Q: The target is adenosylmethionine decarboxylase from the PVC group, possibly just one domain of it.

Target sequence: MKKLLCTLLFISLCSGGLFATDHEEEYQFYGRHFIASYYDCDHAALTDLKQLEDAMNRAVAVCGAQNLKSSKYIFEPDALTMVILLSESHASIHTYPEKNACFVDLFTCGTNCSSEAFDKVLRDYLKPQKVSADLIERQ

Starting nanobody, numbered sequentially like the target: QVQLQESGGGLVQAGGSLRLSCAASGSDSKFFAAGWYRQAPGKQRELVAVIFDDDIYQADSVKGRFTISRDNAKNTVYLQMDSLRPEDTAVYYCNAVPEEDFTPLYWGQGTQVTVSS

Predicted complex (target, then binder):
Amino acid sequence: MKKLLCTLLFISLCSGGLFATDHEEEYQFYGRHFIASYYDCDHAALTDLKQLEDAMNRAVAVCGAQNLKSSKYIFEPDALTMVILLSESHASIHTYPEKNACFVDLFTCGTNCSSEAFDKVLRDYLKPQKVSADLIERQ
Amino acid sequence: QVQLQESGGGLVQAGGSLRLSCAASGSDSKFFAAGWYRQAPGKQRELVAVIFDDDIYQADSVKGRFTISRDNAKNTVYLQMDSLRPEDTAVYYCNAVPEEDFTPLYWGQGTQVTVSS
Repeated sequence: MKKLLCTLLFISLCSGGLFATDHEEEYQFYGRHFIASYYDCDHAALTDLKQLEDAMNRAVAVCGAQNLKSSKYIFEPDALTMVILLSESHASIHTYPEKNACFVDLFTCGTNCSSEAFDKVLRDYLKPQKVSADLIERQ
Repeated sequence: QVQLQESGGGLVQAGGSLRLSCAASGSDSKFFAAGWYRQAPGKQRELVAVIFDDDIYQADSVKGRFTISRDNAKNTVYLQMDSLRPEDTAVYYCNAVPEEDFTPLYWGQGTQVTVSS
């Protein structure tokens, strides 16, 4: 499973003779983990679950990650936990409507996914007044 | 199903310009978002620029030199590359996400850009 996920990042199959054994890009055990807390979000944006799910799907799409599946749970009345399985790993959100805040993360292999684009889509939708974020490299 | 075709690559001297095109065809070939990526020999593929709605994100390494744009009537996204440098040498790939469903992510086959000094 781990190996298949990373193998899907190699799209180029120029059969320039012979090299299925091409010593092209070795698969790297490497990832980037964007984690963030968004504070003082627009309450309507945070609790309109259809629009929030759409924002998460847009954020994943613009960062260049392939969406495979998602799963969600709604805590009454309108708190959302959502996880999106990506070919590059995952994205998630956990909301706290009573605090107008949420936690998000985006974990991807390599550098072909932009956490900056992911973050920009979410900021534009949620309109947080403060964000605390880190980008952690993992090996 | 959508197919993407890149064109416009080639050999160019440092300081020169190229314009890459990525045309989408097939059923439902309109797209919500499209991007350009590049992969230099021995390196991982990296994001160059992405366009979505009225917004653009662009990697710092190409700021001020590369411009992404699109023509929705032709279902085509462009990368105008100016002030090219040898380190811009790479295979350039486009990708796109359909307007109706954000789940499929389509990739082109790539076009070579080589910048000689």

A: All structures and binding changes here are computed predictions, and none has been confirmed by measurement.

Q: In the first trial, could mutating the binder's CDR1 residue Phe32 to Asp tighten its hold?

A: No, the predicted hold is looser. Phe32 rests against target Arg58 and Val62, while the variant has no reliable pose. A charge probably cannot replace that nonpolar surface, even near an arginine.

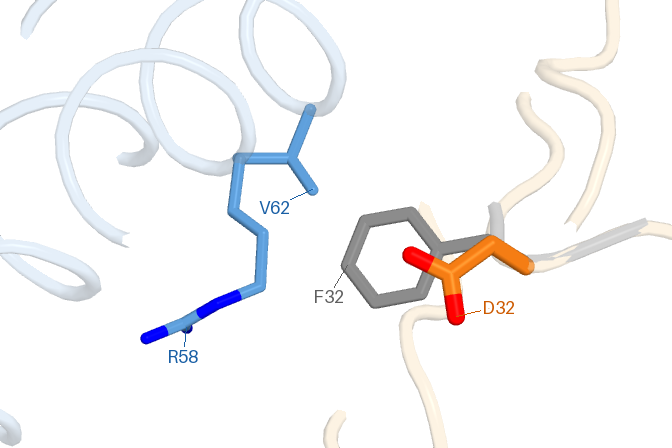
Phe32 to Asp, overlaid on the earlier pose by target Arg58 and Val62, with the old side chain gray, the new orange and target residues blue. Here and below, any dashes link polar atoms that lie close in one sampled model; the text goes by what most predictions agree on, which may be fewer bonds.

Q: Would Tyr57 to Ala, in CDR2, be a gain or a loss?

A: A predicted gain, and it becomes the incumbent. Tyrosine contacts target Ser114 and Glu116; alanine contacts Glu116 and Ala117. Binder Asp55 loses its salt bridge to target Lys120, which hydrogen-bonds with the backbone of binder Ile56 instead. Less bulk may let CDR2 settle against this helix.

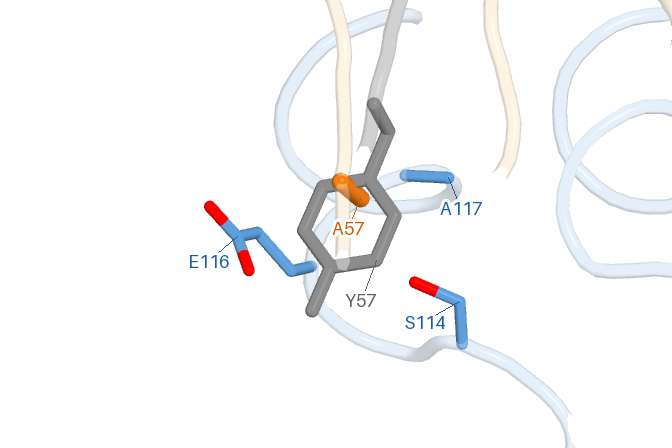
Tyr57 to Ala, with target Ser114, Glu116 and Ala117.

Q: Is the CDR2 variant Phe52 to Trp a weaker or stronger partner?

A: Stronger, the prediction says, so it joins Ala57 in the incumbent. Both rings touch target Val62, Ala117, Lys120 and Val121, but the larger may cover this mostly nonpolar patch better. Asp55's salt bridge returns, and Ile56's hydrogen bond goes.

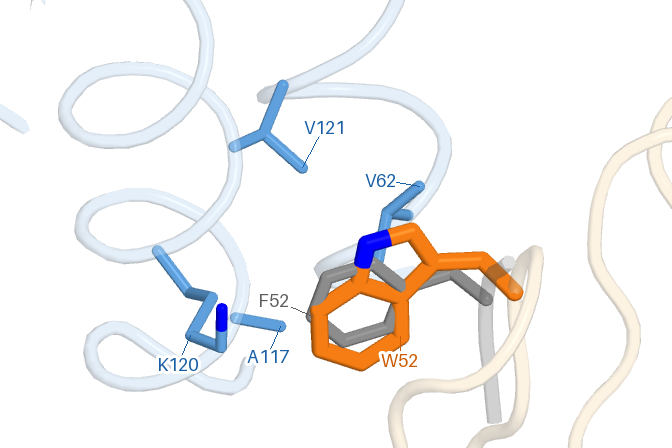
Phe52 to Trp, with target Val62, Ala117, Lys120 and Val121.

Q: Does Thr103 to Ser, in CDR3, give the target a stronger partner?

A: No, a computationally equivalent one, so the incumbent stays. Either residue only grazes target Gln66 and Asn67, suggesting that threonine's methyl contributes little.

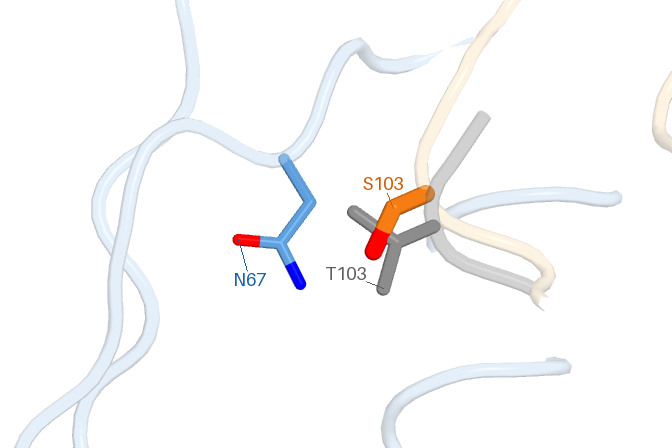
Thr103 to Ser, with target Asn67.

Q: What happens to binding with Asp55 to Gln, in CDR2?

A: Predicted binding stays put. Aspartate pairs with target Lys120 but sits near the like-charged Asp124. Glutamine gives up the salt bridge and hydrogen-bonds to Asp124, while binder Ile56 regains its backbone bond to Lys120. These changes may cancel.

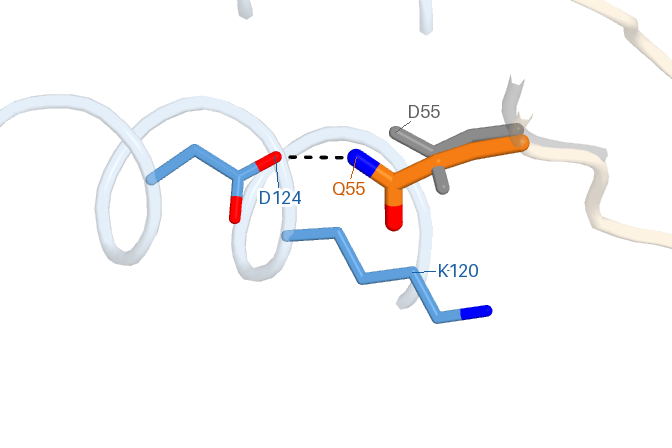
Asp55 to Gln, with target Lys120 and Asp124.

Q: Could Ala33 to Leu, in CDR1, tighten the hold?

A: No, the modelled hold is far looser. Alanine sits against target Val62, and leucine yields no dependable pose. There is probably too little room for it.

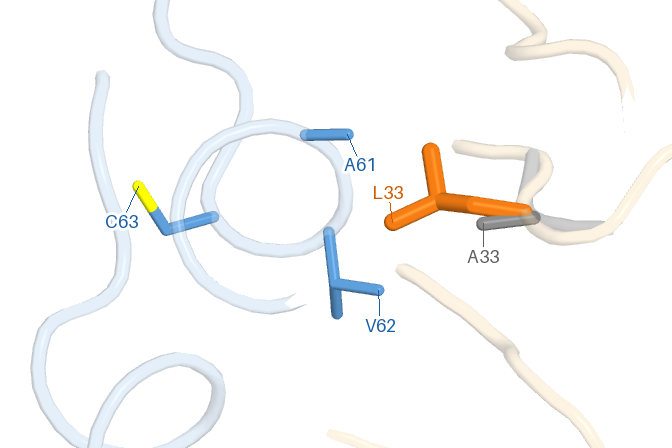
Ala33 to Leu, overlaid on the earlier pose by target Ala61, Val62 and Cys63.

Q: Would Thr103 to Leu be a gain or a loss?

A: Neither is predicted. Leucine leans on target Asn67, which threonine only brushes. Other contacts appear, including a hydrogen bond from binder Gln39 to target Glu25, without net benefit. This position seems tolerant.

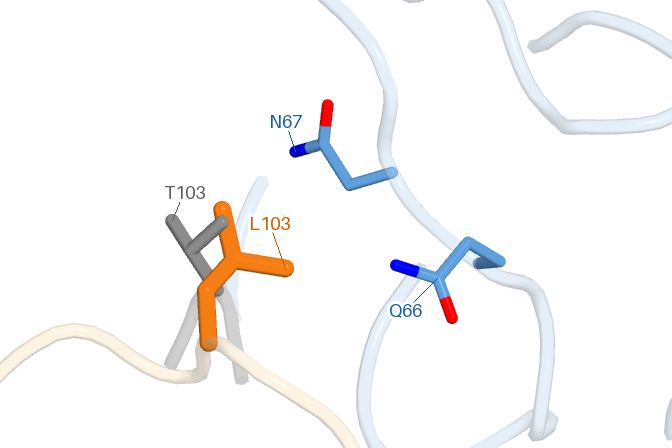
Thr103 to Leu, with the old binder overlaid on the new pose by target Gln66 and Asn67.

Q: Is the CDR2 variant Val50 to Phe weaker or stronger?

A: Far weaker, by prediction. Valine hardly reaches target Val62 and Ala117. The ring presses on Val62, but binder Leu47 loses target Ser114 and binder Ala57 loses Glu116, as though the bulk props the surfaces apart.

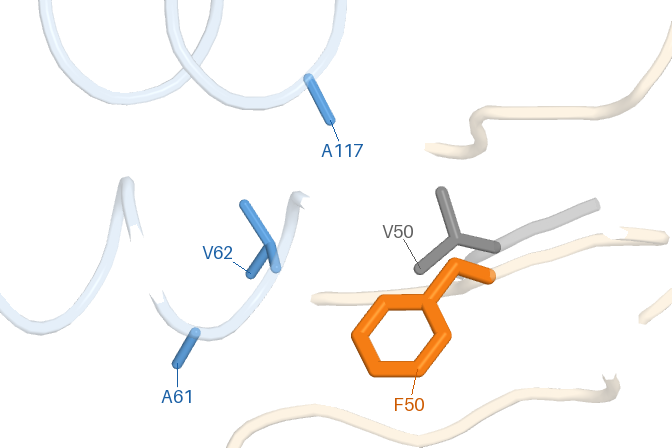
Val50 to Phe, with target Ala61, Val62 and Ala117.

Q: Does Leu105 to Pro, in CDR3, make a stronger partner?

A: No, a weaker one is expected. Leucine lies against target Gln66, whereas proline just skims Ala61. The binder shifts, picking up contacts elsewhere but separating its Phe102 from target Arg58. Proline's constrained backbone may distort the loop.

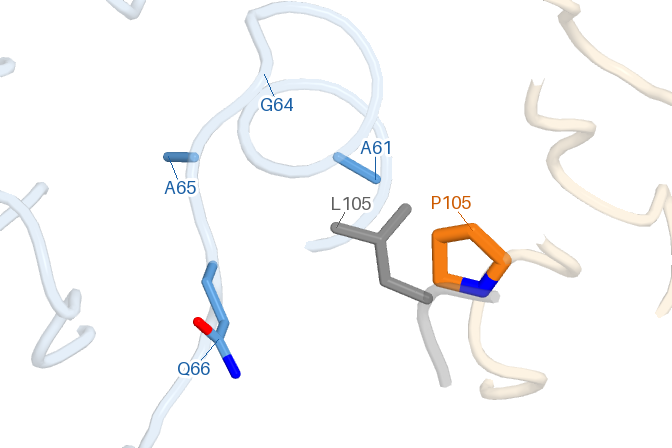
Leu105 to Pro, with target Ala61, Gly64, Ala65 and Gln66.

Q: What happens with Val50 to Tyr?

A: Predicted binding drops sharply. Like phenylalanine, tyrosine turns a faint touch on target Val62 into packing, while binder Leu47 loses target Ser114. Ring size looks like the shared problem.

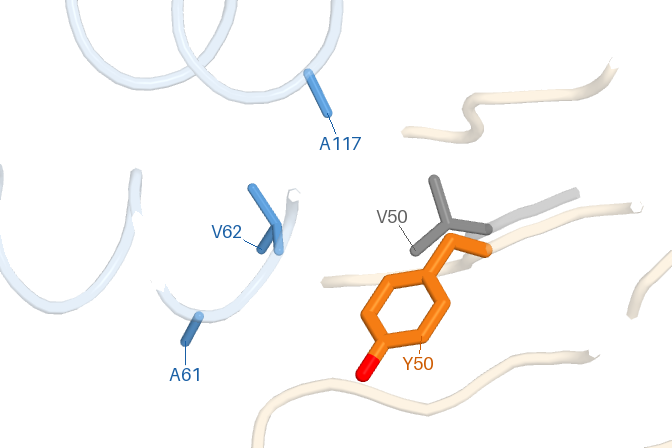
Val50 to Tyr, with target Ala61, Val62 and Ala117.

Q: Could Ala33 to Val give a tighter hold?

A: No, a looser one is predicted, though less drastically than with leucine. Valine keeps the contact with target Val62, but binder Val97 loses target Ala61. Even modest added bulk seems to crowd this spot.

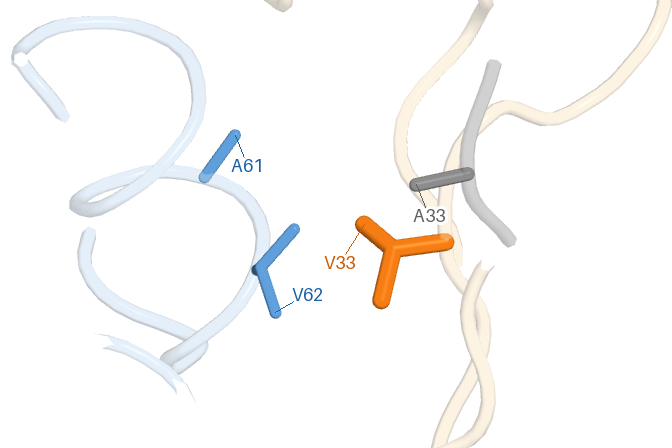
Ala33 to Val, with target Ala61 and Val62.

Q: Would Asp55 to Ser be a gain or a loss?

A: Neither, as modelled. Serine touches target Lys120 without a salt bridge, and binder Phe102 picks up target Ala61. Removing the repulsion from target Asp124 may offset the lost attraction.

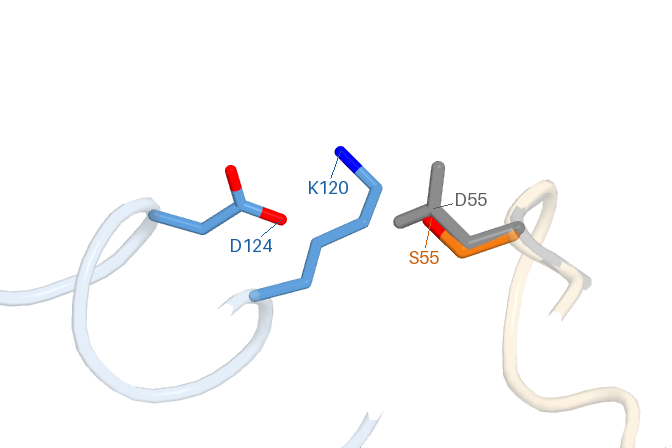
Asp55 to Ser, with target Lys120 and Asp124.

Q: Is the Asp55 to Leu variant weaker or stronger?

A: Weaker, the prediction suggests. Leucine loses the salt bridge to target Lys120 and finds no lasting contact, though neighboring binder residues gain some. A greasy side chain probably suits these charged surroundings poorly.

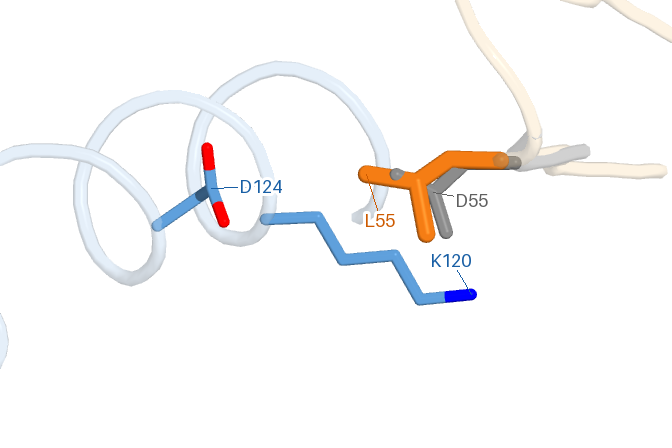
Asp55 to Leu, with target Lys120 and Asp124.

Q: Does Asp55 to Trp make a stronger partner?

A: No, a far weaker one is predicted. The ring trades the salt bridge for packing against target Glu116, Ala117 and Lys120, while binder Leu105 loses target Gln66. Accommodating it may disturb the fit elsewhere.

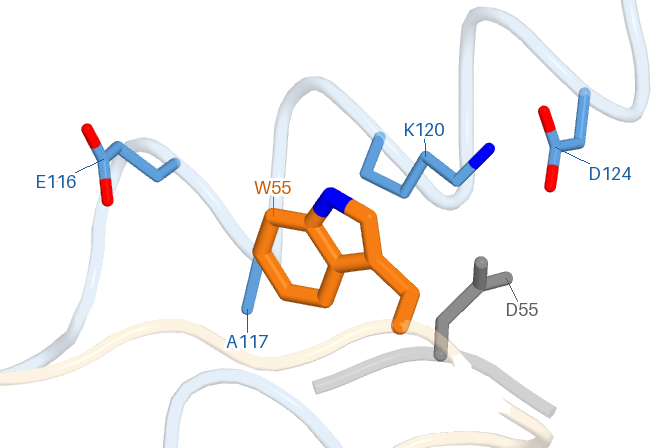
Asp55 to Trp, with target Glu116, Ala117, Lys120 and Asp124.

Q: What happens with Leu105 to Phe?

A: Computed binding holds level, leaving the incumbent in place. The side chain exchanges target Gln66 for Ala61, Gly64 and Ala65, apparently an even trade.

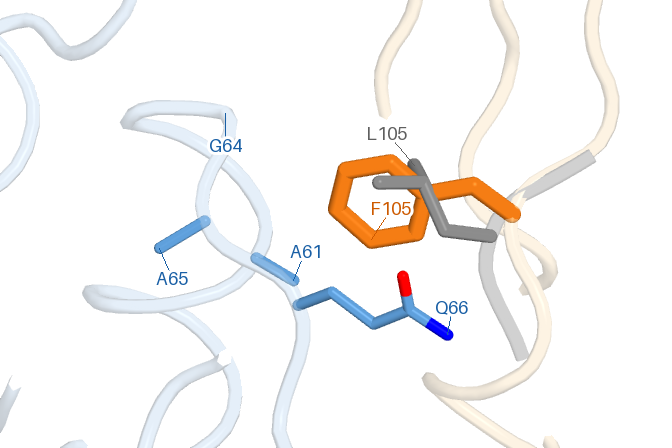
Leu105 to Phe, with target Ala61, Gly64, Ala65 and Gln66.

Q: Could Val97 to Leu, in CDR3, tighten the hold?

A: No, it is expected to loosen. Both residues meet target Ala61, but binder Leu105 loses target Gln66. The longer side chain may nudge CDR3 out of place.

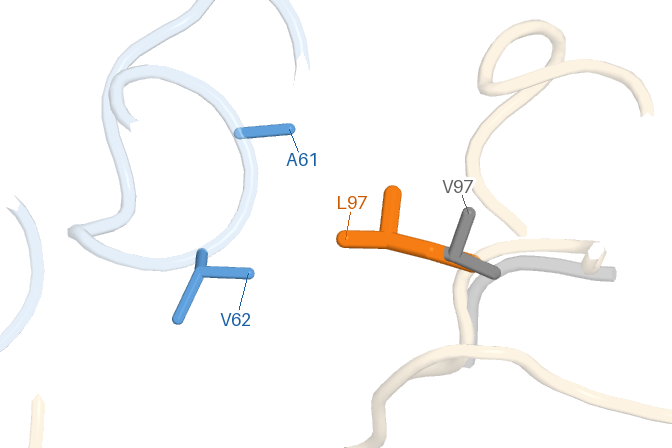
Val97 to Leu, with the old binder overlaid on the new pose by target Ala61 and Val62.

Q: Would Phe102 to Leu, in CDR3, be a gain or a loss?

A: A predicted gain, making it the incumbent. Both side chains rest on target Asn57 and Arg58, and binder Ala57 now also meets target Ala117. Leucine may fit the helix more easily, but the contacts do not clearly explain the gain.

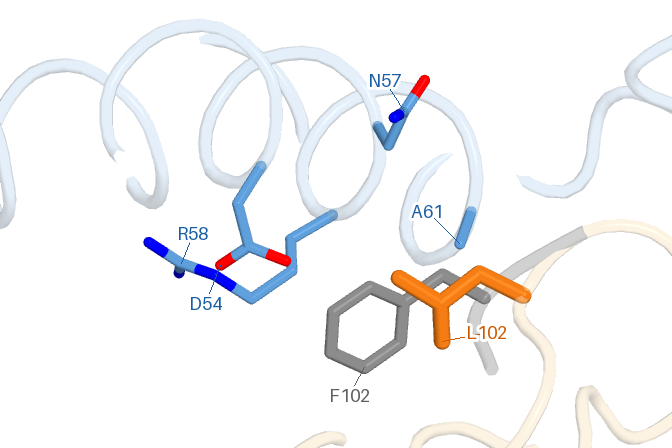
Phe102 to Leu, with target Asp54, Asn57, Arg58 and Ala61.

Q: Is the Leu105 to Arg variant weaker or stronger?

A: Apparently neither, by prediction. Arginine leaves target Gln66, lies against Gly64 and hydrogen-bonds to the backbone of Ala61 and Ala65. Binder Lys63 also forms a salt bridge with target Glu116. The cost of taking these polar groups out of water may cancel the benefit.

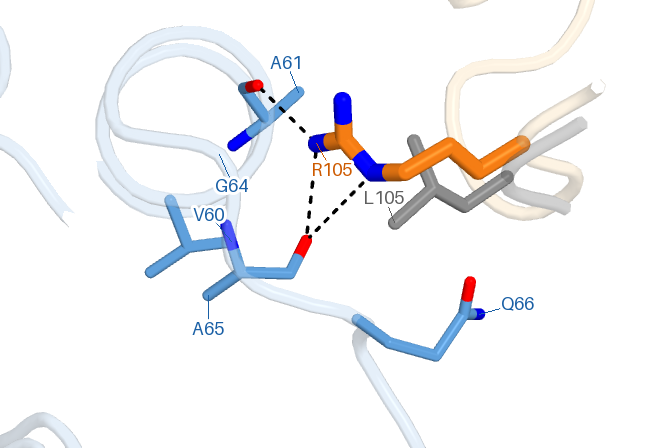
Leu105 to Arg, with target Val60, Ala61, Gly64, Ala65 and Gln66.

Q: Which design is best overall?

A: The incumbent with three mutations, Tyr57 to Ala, Phe52 to Trp and Phe102 to Leu. It is predicted to bind far better than the start, with a confidently modelled interface.

Its sequence is: QVQLQESGGGLVQAGGSLRLSCAASGSDSKFFAAGWYRQAPGKQRELVAVIWDDDIAQADSVKGRFTISRDNAKNTVYLQMDSLRPEDTAVYYCNAVPEEDLTPLYWGQGTQVTVSS

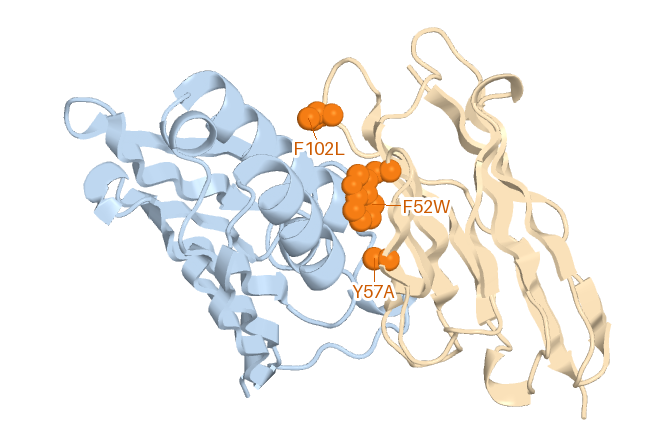
The final complex, with the target pale blue, the binder pale orange and the mutated side chains as orange spheres.

Q: What does this target want from a binder?

A: The predictions favor close nonpolar packing on the target helices bearing Val62 and Ala117. On the binder, that means tryptophan at 52, phenylalanine at 32 and leucine at 102, alongside compact residues: alanine at 33 and 57, valine at 50 and 97. Framework Tyr37 and Leu47 add contacts with the target loop around Asn112, though neither is varied here.

Binder position 55, facing target Lys120 and Asp124, prefers a polar side chain but needs no charge. Position 103 accepts threonine, serine or leucine, and 105 accepts leucine, phenylalanine or arginine.

The predictions disfavor aspartate at 32, extra bulk at 33 or 97, rings at 50, large hydrophobic residues at 55 and proline at 105. Added contacts alone promise little, especially when they cost others across the interface.